The target is the putative 8-oxo-dGTP diphosphatase YtkD from Jeotgalicoccus.

Target sequence: MKTFTDFEGRRVTLENSYVENTKHVLIIPKFNGQFLLTKHKERGVEFPGGKVDEGESLVEGAQRELYEETGGLVGNLHFVGTYTVHDDEETFSKAAFCCNIERLDELKHYYETHGPMLVDDIDDIADDDKSLLLKDDCIVYLYNEVRENGCQ

Starting binder: MSLKEALKELRARIQDIFEELREFRKRRKKNGDGDGGDDKETRAAAKIWRAAMQANKAVDKALKKQ

Structure prediction before any mutation:
């Protein structure tokens, strides 16, 4: 188990297992050797993710969020960890996955984003364009694990 | 129409299903519906998305053989 501190000073733990009652997902997707991100209109550039719907597994929610935000279609996701943000009033967890996207469709509308973005390295993204989430130490750690060890 | 062209048309129709489900979810989130009487619709949408993914996988596999 590794421990981090987020931008608000909250304790964050990362573990290699699923955590009970996890309702959110994060996806670190690759496509043709590049990393696929979203350009959120309000938050900036970040990895795709969101809340799972009723009747979905975490994997199914991750596949759906990835497609809905980027057009990335994937059959297999690989679990890379659960991170938990510990707050005095509310604790929440996100299940993180990586994948190699099989097909990238062009969507008609991107709604809350300006669409997908492919980079060789997140360090190629200007700091002013990065969301707070993309600068988060736990998320950067997970990204570096995927970058250095690959996604199987 | 050739089989390959028919399969590409099927893939386009499955993409239309993905787009319609995506728009349905966006409208539902905008209305703030999370609990209560609409959980059956959310579960139904998840089942339809699952089926569309399975169909898409089969079509993509068939296209690779063409």
């Amino acid at each position: 188990m590794k421990t981090f501190t987020d931008f608000e000073g909250r304790r964050v733990t990362l573990e290699n297992s699923y955590v009970e009652n996890t309702k959110h997902v994060l996806i670190i997707p690759k496509f043709n050797g590049q990393f696929l991100l979203t350009k959120h209109k309000e938050r900036g550039v970040e990895f795709p993710g969101g809340k799972v719907d009723e009747g979905e597994s975490l994997v199914e929610g991750a596949q759906r969020e990835l497609y809905e935000e980027t057009g990335g279609l994937v059959g297999n996701l690989h679990f890379v960890g659960t991170y938990t943000v510990h707050d005095d009033e509310e604790t929440f967890s996100k299940a993180a996955f990586c994948c190699n996207i099989e097909r990238l469709d062009e969507l008609k509308h991107y709604y809350e984003t300006h669409g997908p973005m492919l980079v060789d390295d997140i360090d190629d993204i200007a700091d002013d364009d990065k969301s707070l989430l993309l600068k988060d130490d736990c998320i950067v750690y997970l990204y570096n694990e995927v970058r250095e060890n690959g996604c199987q | 129409m050739s089989l390959k062209e028919a399969l590409k048309e099927l893939r386009a129709r499955i993409q239309d299903i993905f787009e319609e489900l995506r728009e349905f979810r966006k409208r539902r989130k905008k209305n703030g519906d999370g609990d209560g009487g609409d959980d059956k619709e959310t579960r139904a949408a998840a089942k339809i998305w699952r089926a569309a993914m399975q169909a898409n996988k089969a079509v993509d596999k068939a296209l690779k053989k063409q």

All structures and binding effects here come from computation, not from measurement.

## Candidate 1

Q: Arg22, in the binder's first helix, hydrogen-bonds to the backbone of target Glu68 and His109 and rests against Glu68, Leu107 and Tyr111. Does p.Arg22Leu show enhanced predicted affinity over the starting design?

A: Yes, greatly enhanced. Leu22 keeps only the packing on Glu68, while binder Glu19 gains contact with target Leu107, and binder Ala46 with target Gly55. A compact, nonpolar side chain may let the helices settle better against the target. This design becomes the baseline.

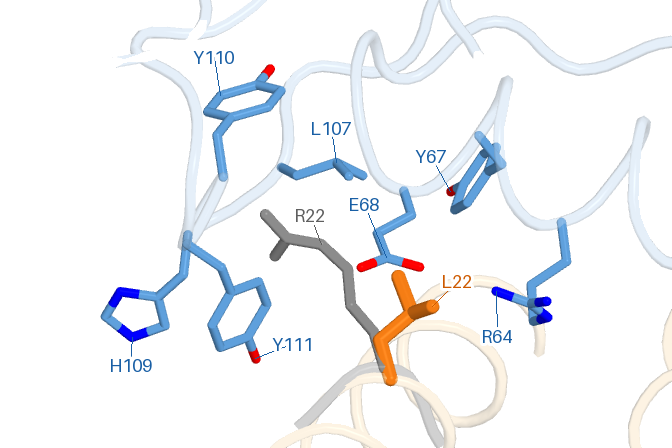
The p.Arg22Leu swap near target Tyr67, Glu68, Leu107, His109 and Tyr111, with the old side chain gray, the new one orange and target residues blue. Dashes in these pictures mark polar contacts in a single prediction; the text goes by what most predictions agree on, which may be fewer bonds.

## Candidate 2

Q: Asp60, in the binder's second helix, forms a salt bridge with target Arg103. Should we expect p.Asp60Glu to be a downgrade?

A: No, it is predicted to be essentially a lateral move. Glu60 makes the same salt bridge, so the extra length seems easily accommodated. The baseline stays.

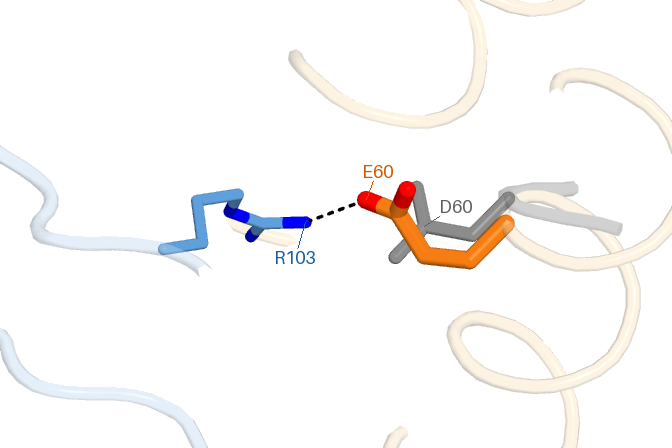
The p.Asp60Glu swap beside target Arg103.

## Candidate 3

Q: Binder Arg11 lies against target Arg103 despite their like charges, and binder Met53 packs against target Leu73. Gain, loss or no change from p.Arg11Asp/p.Met53Val?

A: A large predicted loss, so neither swap is kept. Asp11 forms a salt bridge and a backbone hydrogen bond with Arg103, but Val53 leaves Leu73 and only grazes target Gln63. Binder Arg43 and Ala46 also lose contacts with the target's Glu54–Gly55 loop. Lost packing may outweigh the new charge pair, though the swaps cannot be judged separately.

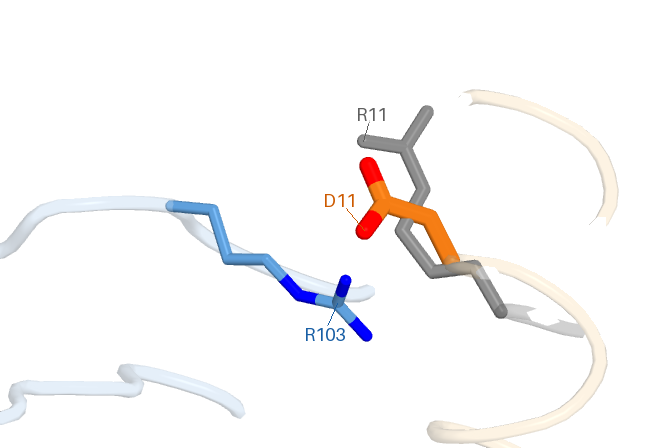
The p.Arg11Asp swap beside target Arg103.

## Candidate 4

Q: Binder Asn56 hydrogen-bonds to target Arg103. Does p.Asn56Gln impair predicted binding?

A: Yes, it is impaired, and the baseline stands. Gln56 merely brushes target Leu73 and Arg103, and binder Phe18 loses its contact with Leu73. The longer side chain may disturb the packing around that leucine.

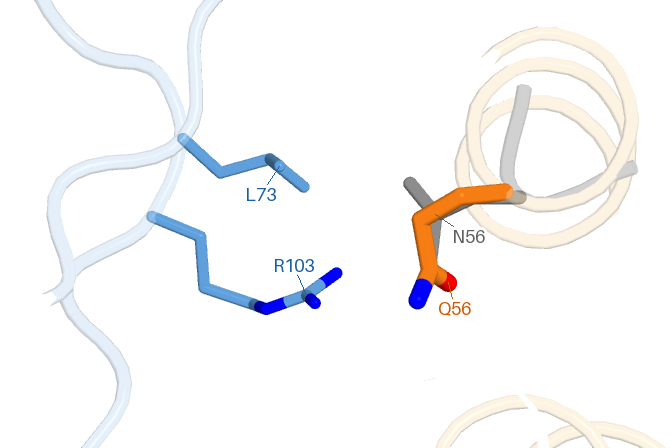
The p.Asn56Gln swap near target Leu73 and Arg103.

## Candidate 5

Q: Binder Glu19 touches target Leu107 and Lys108 and hydrogen-bonds to the Lys108 backbone, while binder Leu22 rests on target Glu68. Suppose we are deciding whether to order p.Glu19Gly/p.Leu22Glu. Is it predicted to bind better or worse than the baseline?

A: Far worse, and we leave it aside. No reliable bound arrangement emerges, so the new contacts are unknown. Glycine removes a side chain and tends to destabilize helices, and Glu22 would put a negative charge near Glu68. Either could contribute.

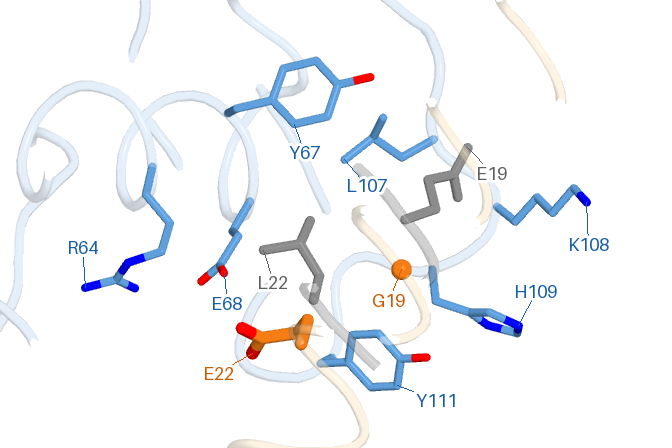
The p.Glu19Gly/p.Leu22Glu swaps near target Glu68, Leu107 and Lys108.

## Candidate 6

Q: Binder Phe24 has no consistent target contact. Binder Lys26 leans on target Tyr111 and forms a salt bridge with Glu112. Is p.Phe24Gln/p.Lys26His likely to gain or lose affinity?

A: It is predicted to gain, and becomes the baseline with Leu22 retained. Gln24 also stays clear of the target, and His26 keeps the Tyr111 contact without the salt bridge. On the second helix, Asp39 now touches target Glu54, while Arg43 leaves target Gly55. Histidine's ring may suit the tyrosine, and glutamine may suit a position facing away from the target, but neither can take the credit alone.

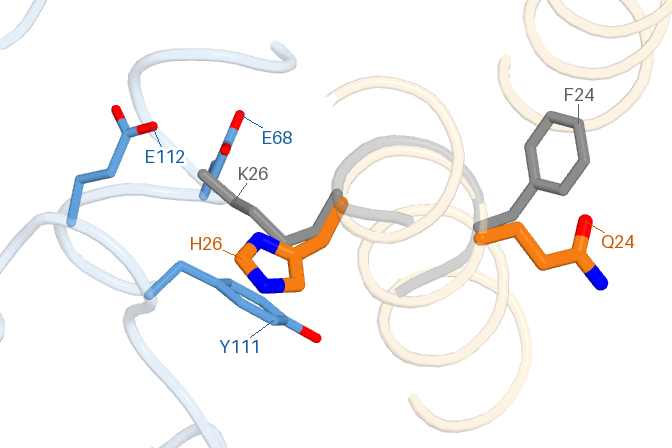
The p.Phe24Gln/p.Lys26His swaps, with target Glu68, Tyr111 and Glu112.

## Candidate 7

Q: Binder Phe18 packs against target Tyr67 and Leu73, and binder Lys57 makes no lasting contact. Does p.Phe18Met/p.Lys57Leu show enhanced predicted affinity?

A: No, diminished, so the baseline holds. Met18 reaches only Tyr67, while Leu57 meets target Leu73 and Glu102. Other contacts shift, with binder Arg25 losing its salt bridge to target Glu65. An aromatic ring may span the two hydrophobic residues better than methionine, but Leu57 could equally be responsible.

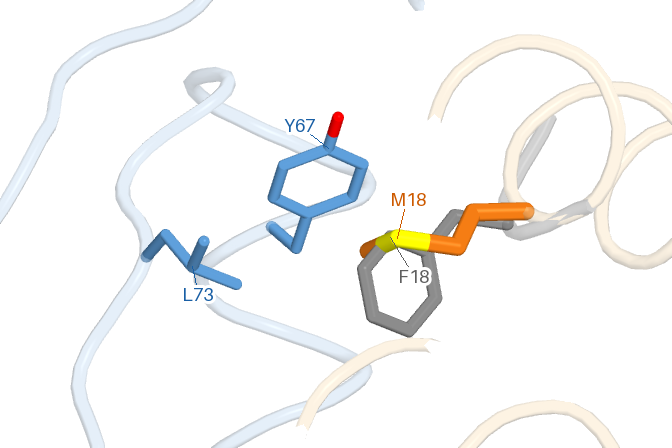
The p.Phe18Met swap near target Tyr67 and Leu73.

## Candidate 8

Q: In the baseline, binder Leu22 sits against target Tyr67 and Glu68, and binder Asn56 hydrogen-bonds to target Arg103. Would p.Leu22Ile/p.Asn56Ala count as a downgrade?

A: No, the prediction is about level, and the baseline stays. Ile22 keeps both contacts and adds target Tyr111, while binder Glu23 trades its hydrogen bonds to Tyr111 for packing. Ala56 only skims target Leu73. Unless the swaps offset each other, the Asn56 hydrogen bond is dispensable, which suggests that glutamine's trouble there was its size.

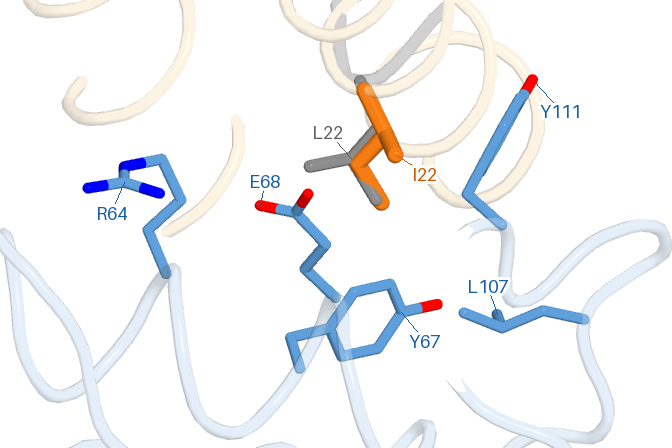
The p.Leu22Ile swap near target Tyr67, Glu68 and Tyr111.

## Candidate 9

Q: Binder Asp39 touches the like-charged target Glu54, and binder Asp60 pairs with target Arg103. Gain, loss or no change from p.Asp39Lys/p.Asp60Thr?

A: No predicted change, and neither swap is adopted. Lys39 touches Glu54 without forming a salt bridge, and Thr60 hardly reaches Arg103. Either both charges matter little, or relief from repulsion balances the lost salt bridge.

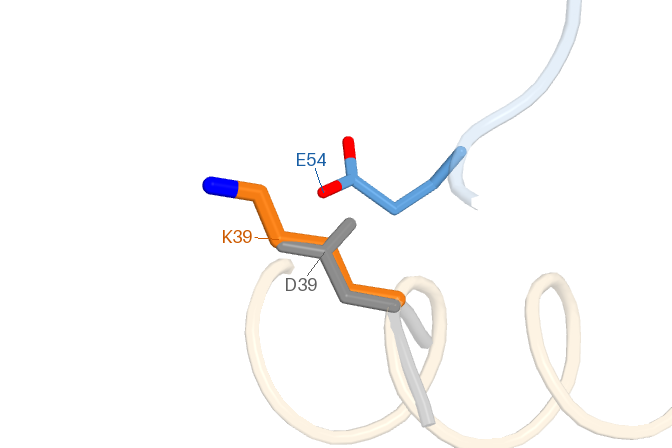
The p.Asp39Lys swap beside target Glu54.

## Candidate 10

Q: Binder Arg11 still lies against target Arg103, positive beside positive. Does p.Arg11Tyr impair modelled binding?

A: Yes, severely, and Arg11 stays. Tyr11 packs against Arg103 and hydrogen-bonds to it, but binder Asp60 loses its salt bridge to that residue. The ring may push Arg103 out of position. Since Thr60 gave up the same bridge with no net cost, the contacts do not fully explain the drop.

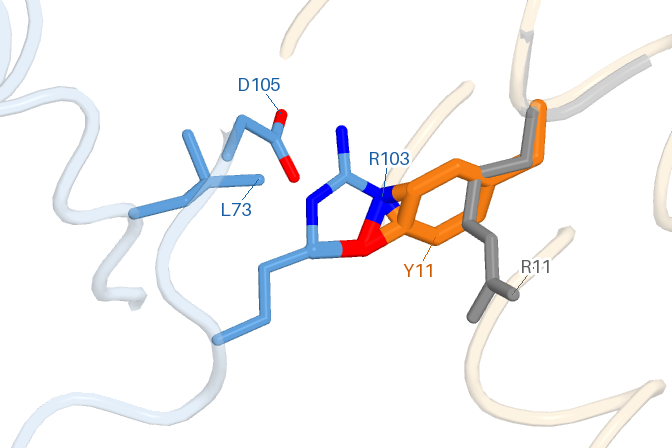
The p.Arg11Tyr swap near target Leu73, Arg103 and Asp105.

## Candidate 11

Q: Binder Leu22 contacts target Tyr67 and Glu68. If we ordered p.Leu22Ile alone, should we expect better or worse binding?

A: Neither; it is predicted to be about the same, so Leu22 remains. Ile22 again adds target Tyr111, and binder Glu23 again exchanges its hydrogen bonds for packing. Either branched hydrophobic residue seems to fit, and the result implies that Ala56 was roughly neutral in candidate 8.

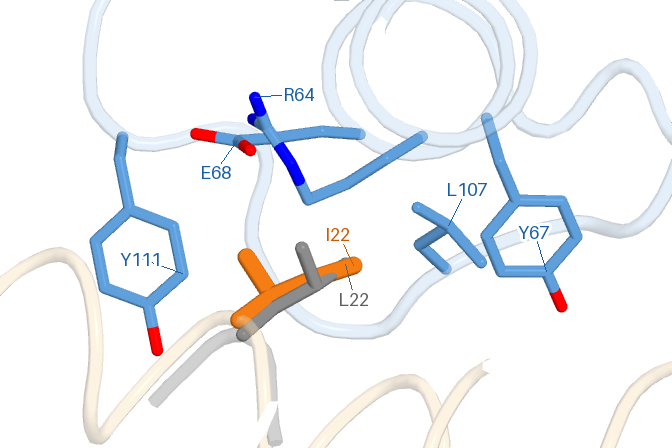
The p.Leu22Ile swap on its own, near target Tyr67, Glu68 and Tyr111.

## Candidate 12

Q: Binder Arg25 forms salt bridges with target Asp53, Glu65 and Glu68, and packs against Asp53 and the like-charged Arg64. Is p.Arg25Ser likely to gain or lose affinity?

A: Likely neither; predicted affinity holds, as does the baseline. Ser25 makes only slight contact with Asp53, and binder Lys29 now lies near Arg64. The bridges may have been worth little once we count the cost of stripping water from the charges and the repulsion from Arg64.

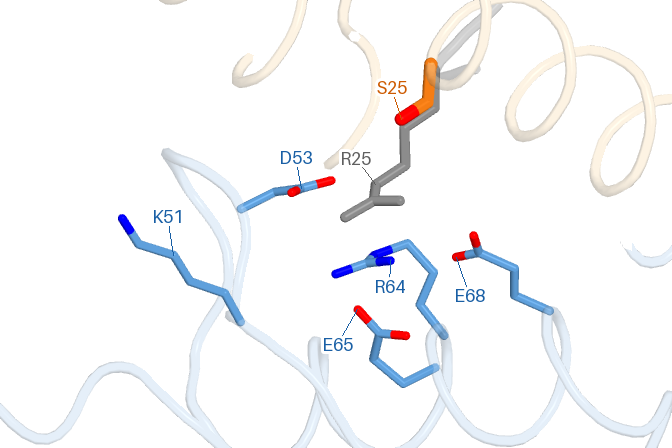
The p.Arg25Ser swap near target Asp53, Arg64, Glu65 and Glu68.

## Candidate 13

Q: Binder Arg11 rests on target Arg103, and binder Lys57 has no regular partner. Does p.Arg11Lys/p.Lys57Leu enhance computed affinity?

A: No, it diminishes it, and both swaps are dropped. Lys11 keeps the contact and the like charge, while Leu57 touches target Leu73 and Gly75. Arginine's flat guanidinium group can stack on another arginine, which lysine cannot mimic. However, Leu57 also appeared in the decline of candidate 7, so the cause is unsettled.

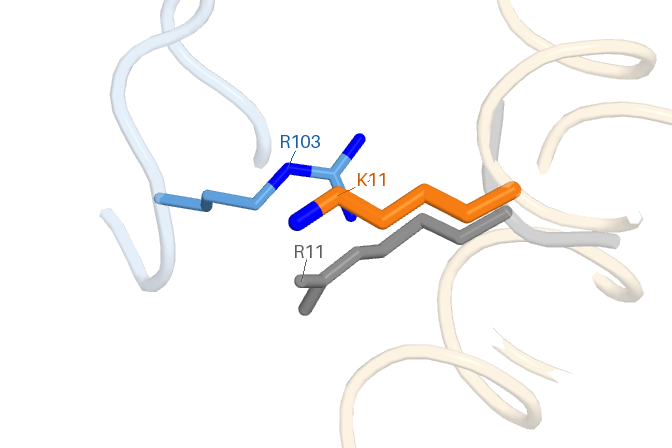
The p.Arg11Lys swap beside target Arg103.

## Candidate 14

Q: Binder Arg50 hydrogen-bonds to the backbone of target Gly55 and forms a salt bridge with target Glu60. Binder Asn56 hydrogen-bonds to target Arg103. Should p.Arg50Met/p.Asn56Lys be considered a downgrade?

A: Yes, a large predicted downgrade, leaving the baseline in place. Met50 touches Glu60 but makes neither polar bond. Lys56 lies against target Leu73 and Arg103, bringing another positive charge to that arginine. The lost charge pair and a long, repelled side chain at 56 may both contribute.

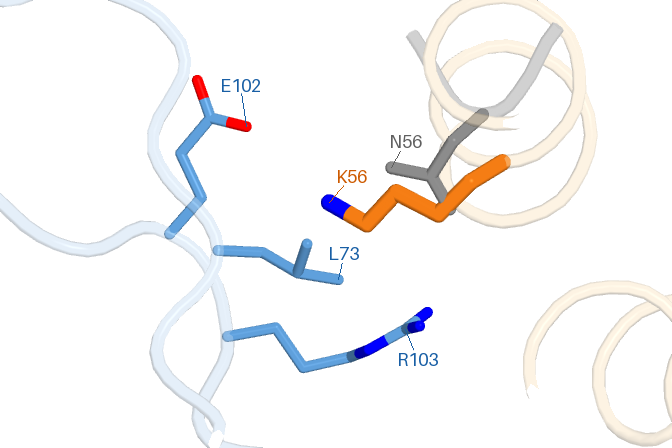
The p.Asn56Lys swap near target Leu73, Glu102 and Arg103.

## Candidate 15

Q: Binder Glu19 packs against target Leu107 and hydrogen-bonds to the Lys108 backbone, and binder Leu22 contacts target Tyr67 and Glu68. Gain, loss or no change from p.Glu19Asp/p.Leu22Lys?

A: A large computed loss, and neither swap goes forward. The shorter Asp19 scarcely reaches Tyr67, Leu107 or Lys108. Lys22 leaves Tyr67, touches target Glu68 and Tyr111, and hydrogen-bonds to the Glu68 and His109 backbone as Arg22 did. Binder Gln15 also loses its packing on target Asp105. Charge at 22 again looks unfavorable, although shortening residue 19 may share the blame.

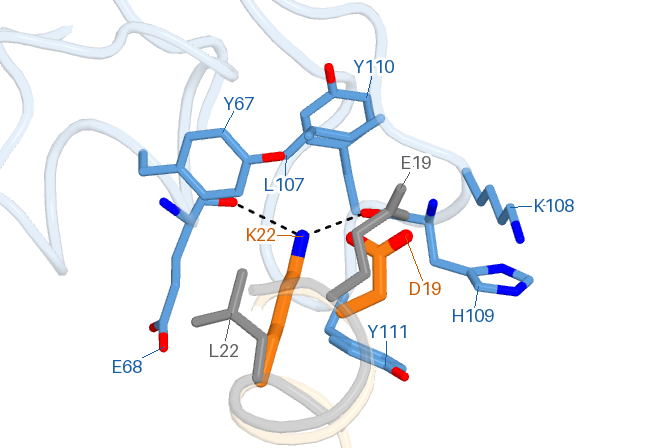
The p.Glu19Asp/p.Leu22Lys swaps near target Tyr67, Glu68, Leu107, Lys108, His109 and Tyr111.

## Candidate 16

Q: Binder Arg50 engages both target Glu60 and the Gly55 backbone. Does p.Arg50Lys impair predicted binding?

A: No, it is left intact, and the baseline is unchanged. Lys50 keeps the salt bridge and gives up the backbone hydrogen bond, suggesting that the bond to Gly55 is expendable.

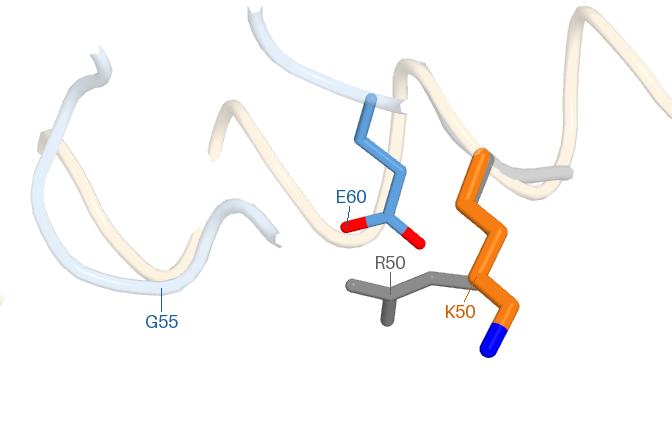
The p.Arg50Lys swap near target Gly55 and Glu60.

## Candidate 17

Q: Binder Asp39 sits against the like-charged target Glu54. Were we to order p.Asp39Lys alone, would it be expected to bind better or worse?

A: Neither; the prediction is about the same, and Asp39 stays. Lys39 touches Glu54, again without a salt bridge. Charge seems to matter little here, which implies that Thr60 cost little in candidate 9.

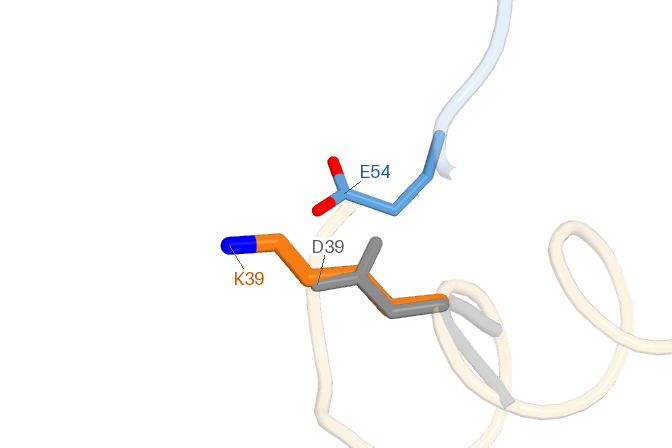
The p.Asp39Lys swap on its own, beside target Glu54.

## What the target wants

The best design is candidate 6, carrying p.Arg22Leu/p.Phe24Gln/p.Lys26His. It is predicted to bind far better than the start, with a confidently modelled interface.

Final binder: MSLKEALKELRARIQDIFEELLEQRHRRKKNGDGDGGDDKETRAAAKIWRAAMQANKAVDKALKKQ

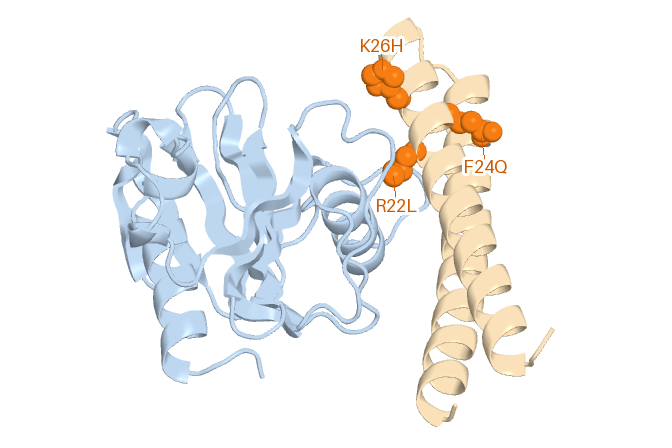
The final complex, with the target pale blue, the binder pale orange and the side chains that differ from the start as orange spheres.

The predictions most clearly favor leucine or isoleucine at binder position 22, against target Tyr67 and Glu68. They also favor Gln24 and His26 as a pair, with the histidine on target Tyr111. Arg11 beside target Arg103 is best retained despite the like charges, since every design replacing it fared worse, though only tyrosine was tried alone.

On evidence from paired swaps, the predictions support keeping binder Phe18 and Met53 over the target's Tyr67–Leu73 patch, Glu19 reaching the Leu107–Lys108 loop, and arginine or lysine at 50 facing target Glu60. Position 56 appears to need a small residue, asparagine or alanine. Binder positions 25, 39 and 60 are tolerant, even when salt bridges disappear.

The predictions weigh against charge at binder position 22, tyrosine at 11 and long side chains at 56, and more tentatively against shortening residue 19 or placing leucine at 57. Overall, they favor well-fitting packing over simply adding hydrogen bonds and charge pairs.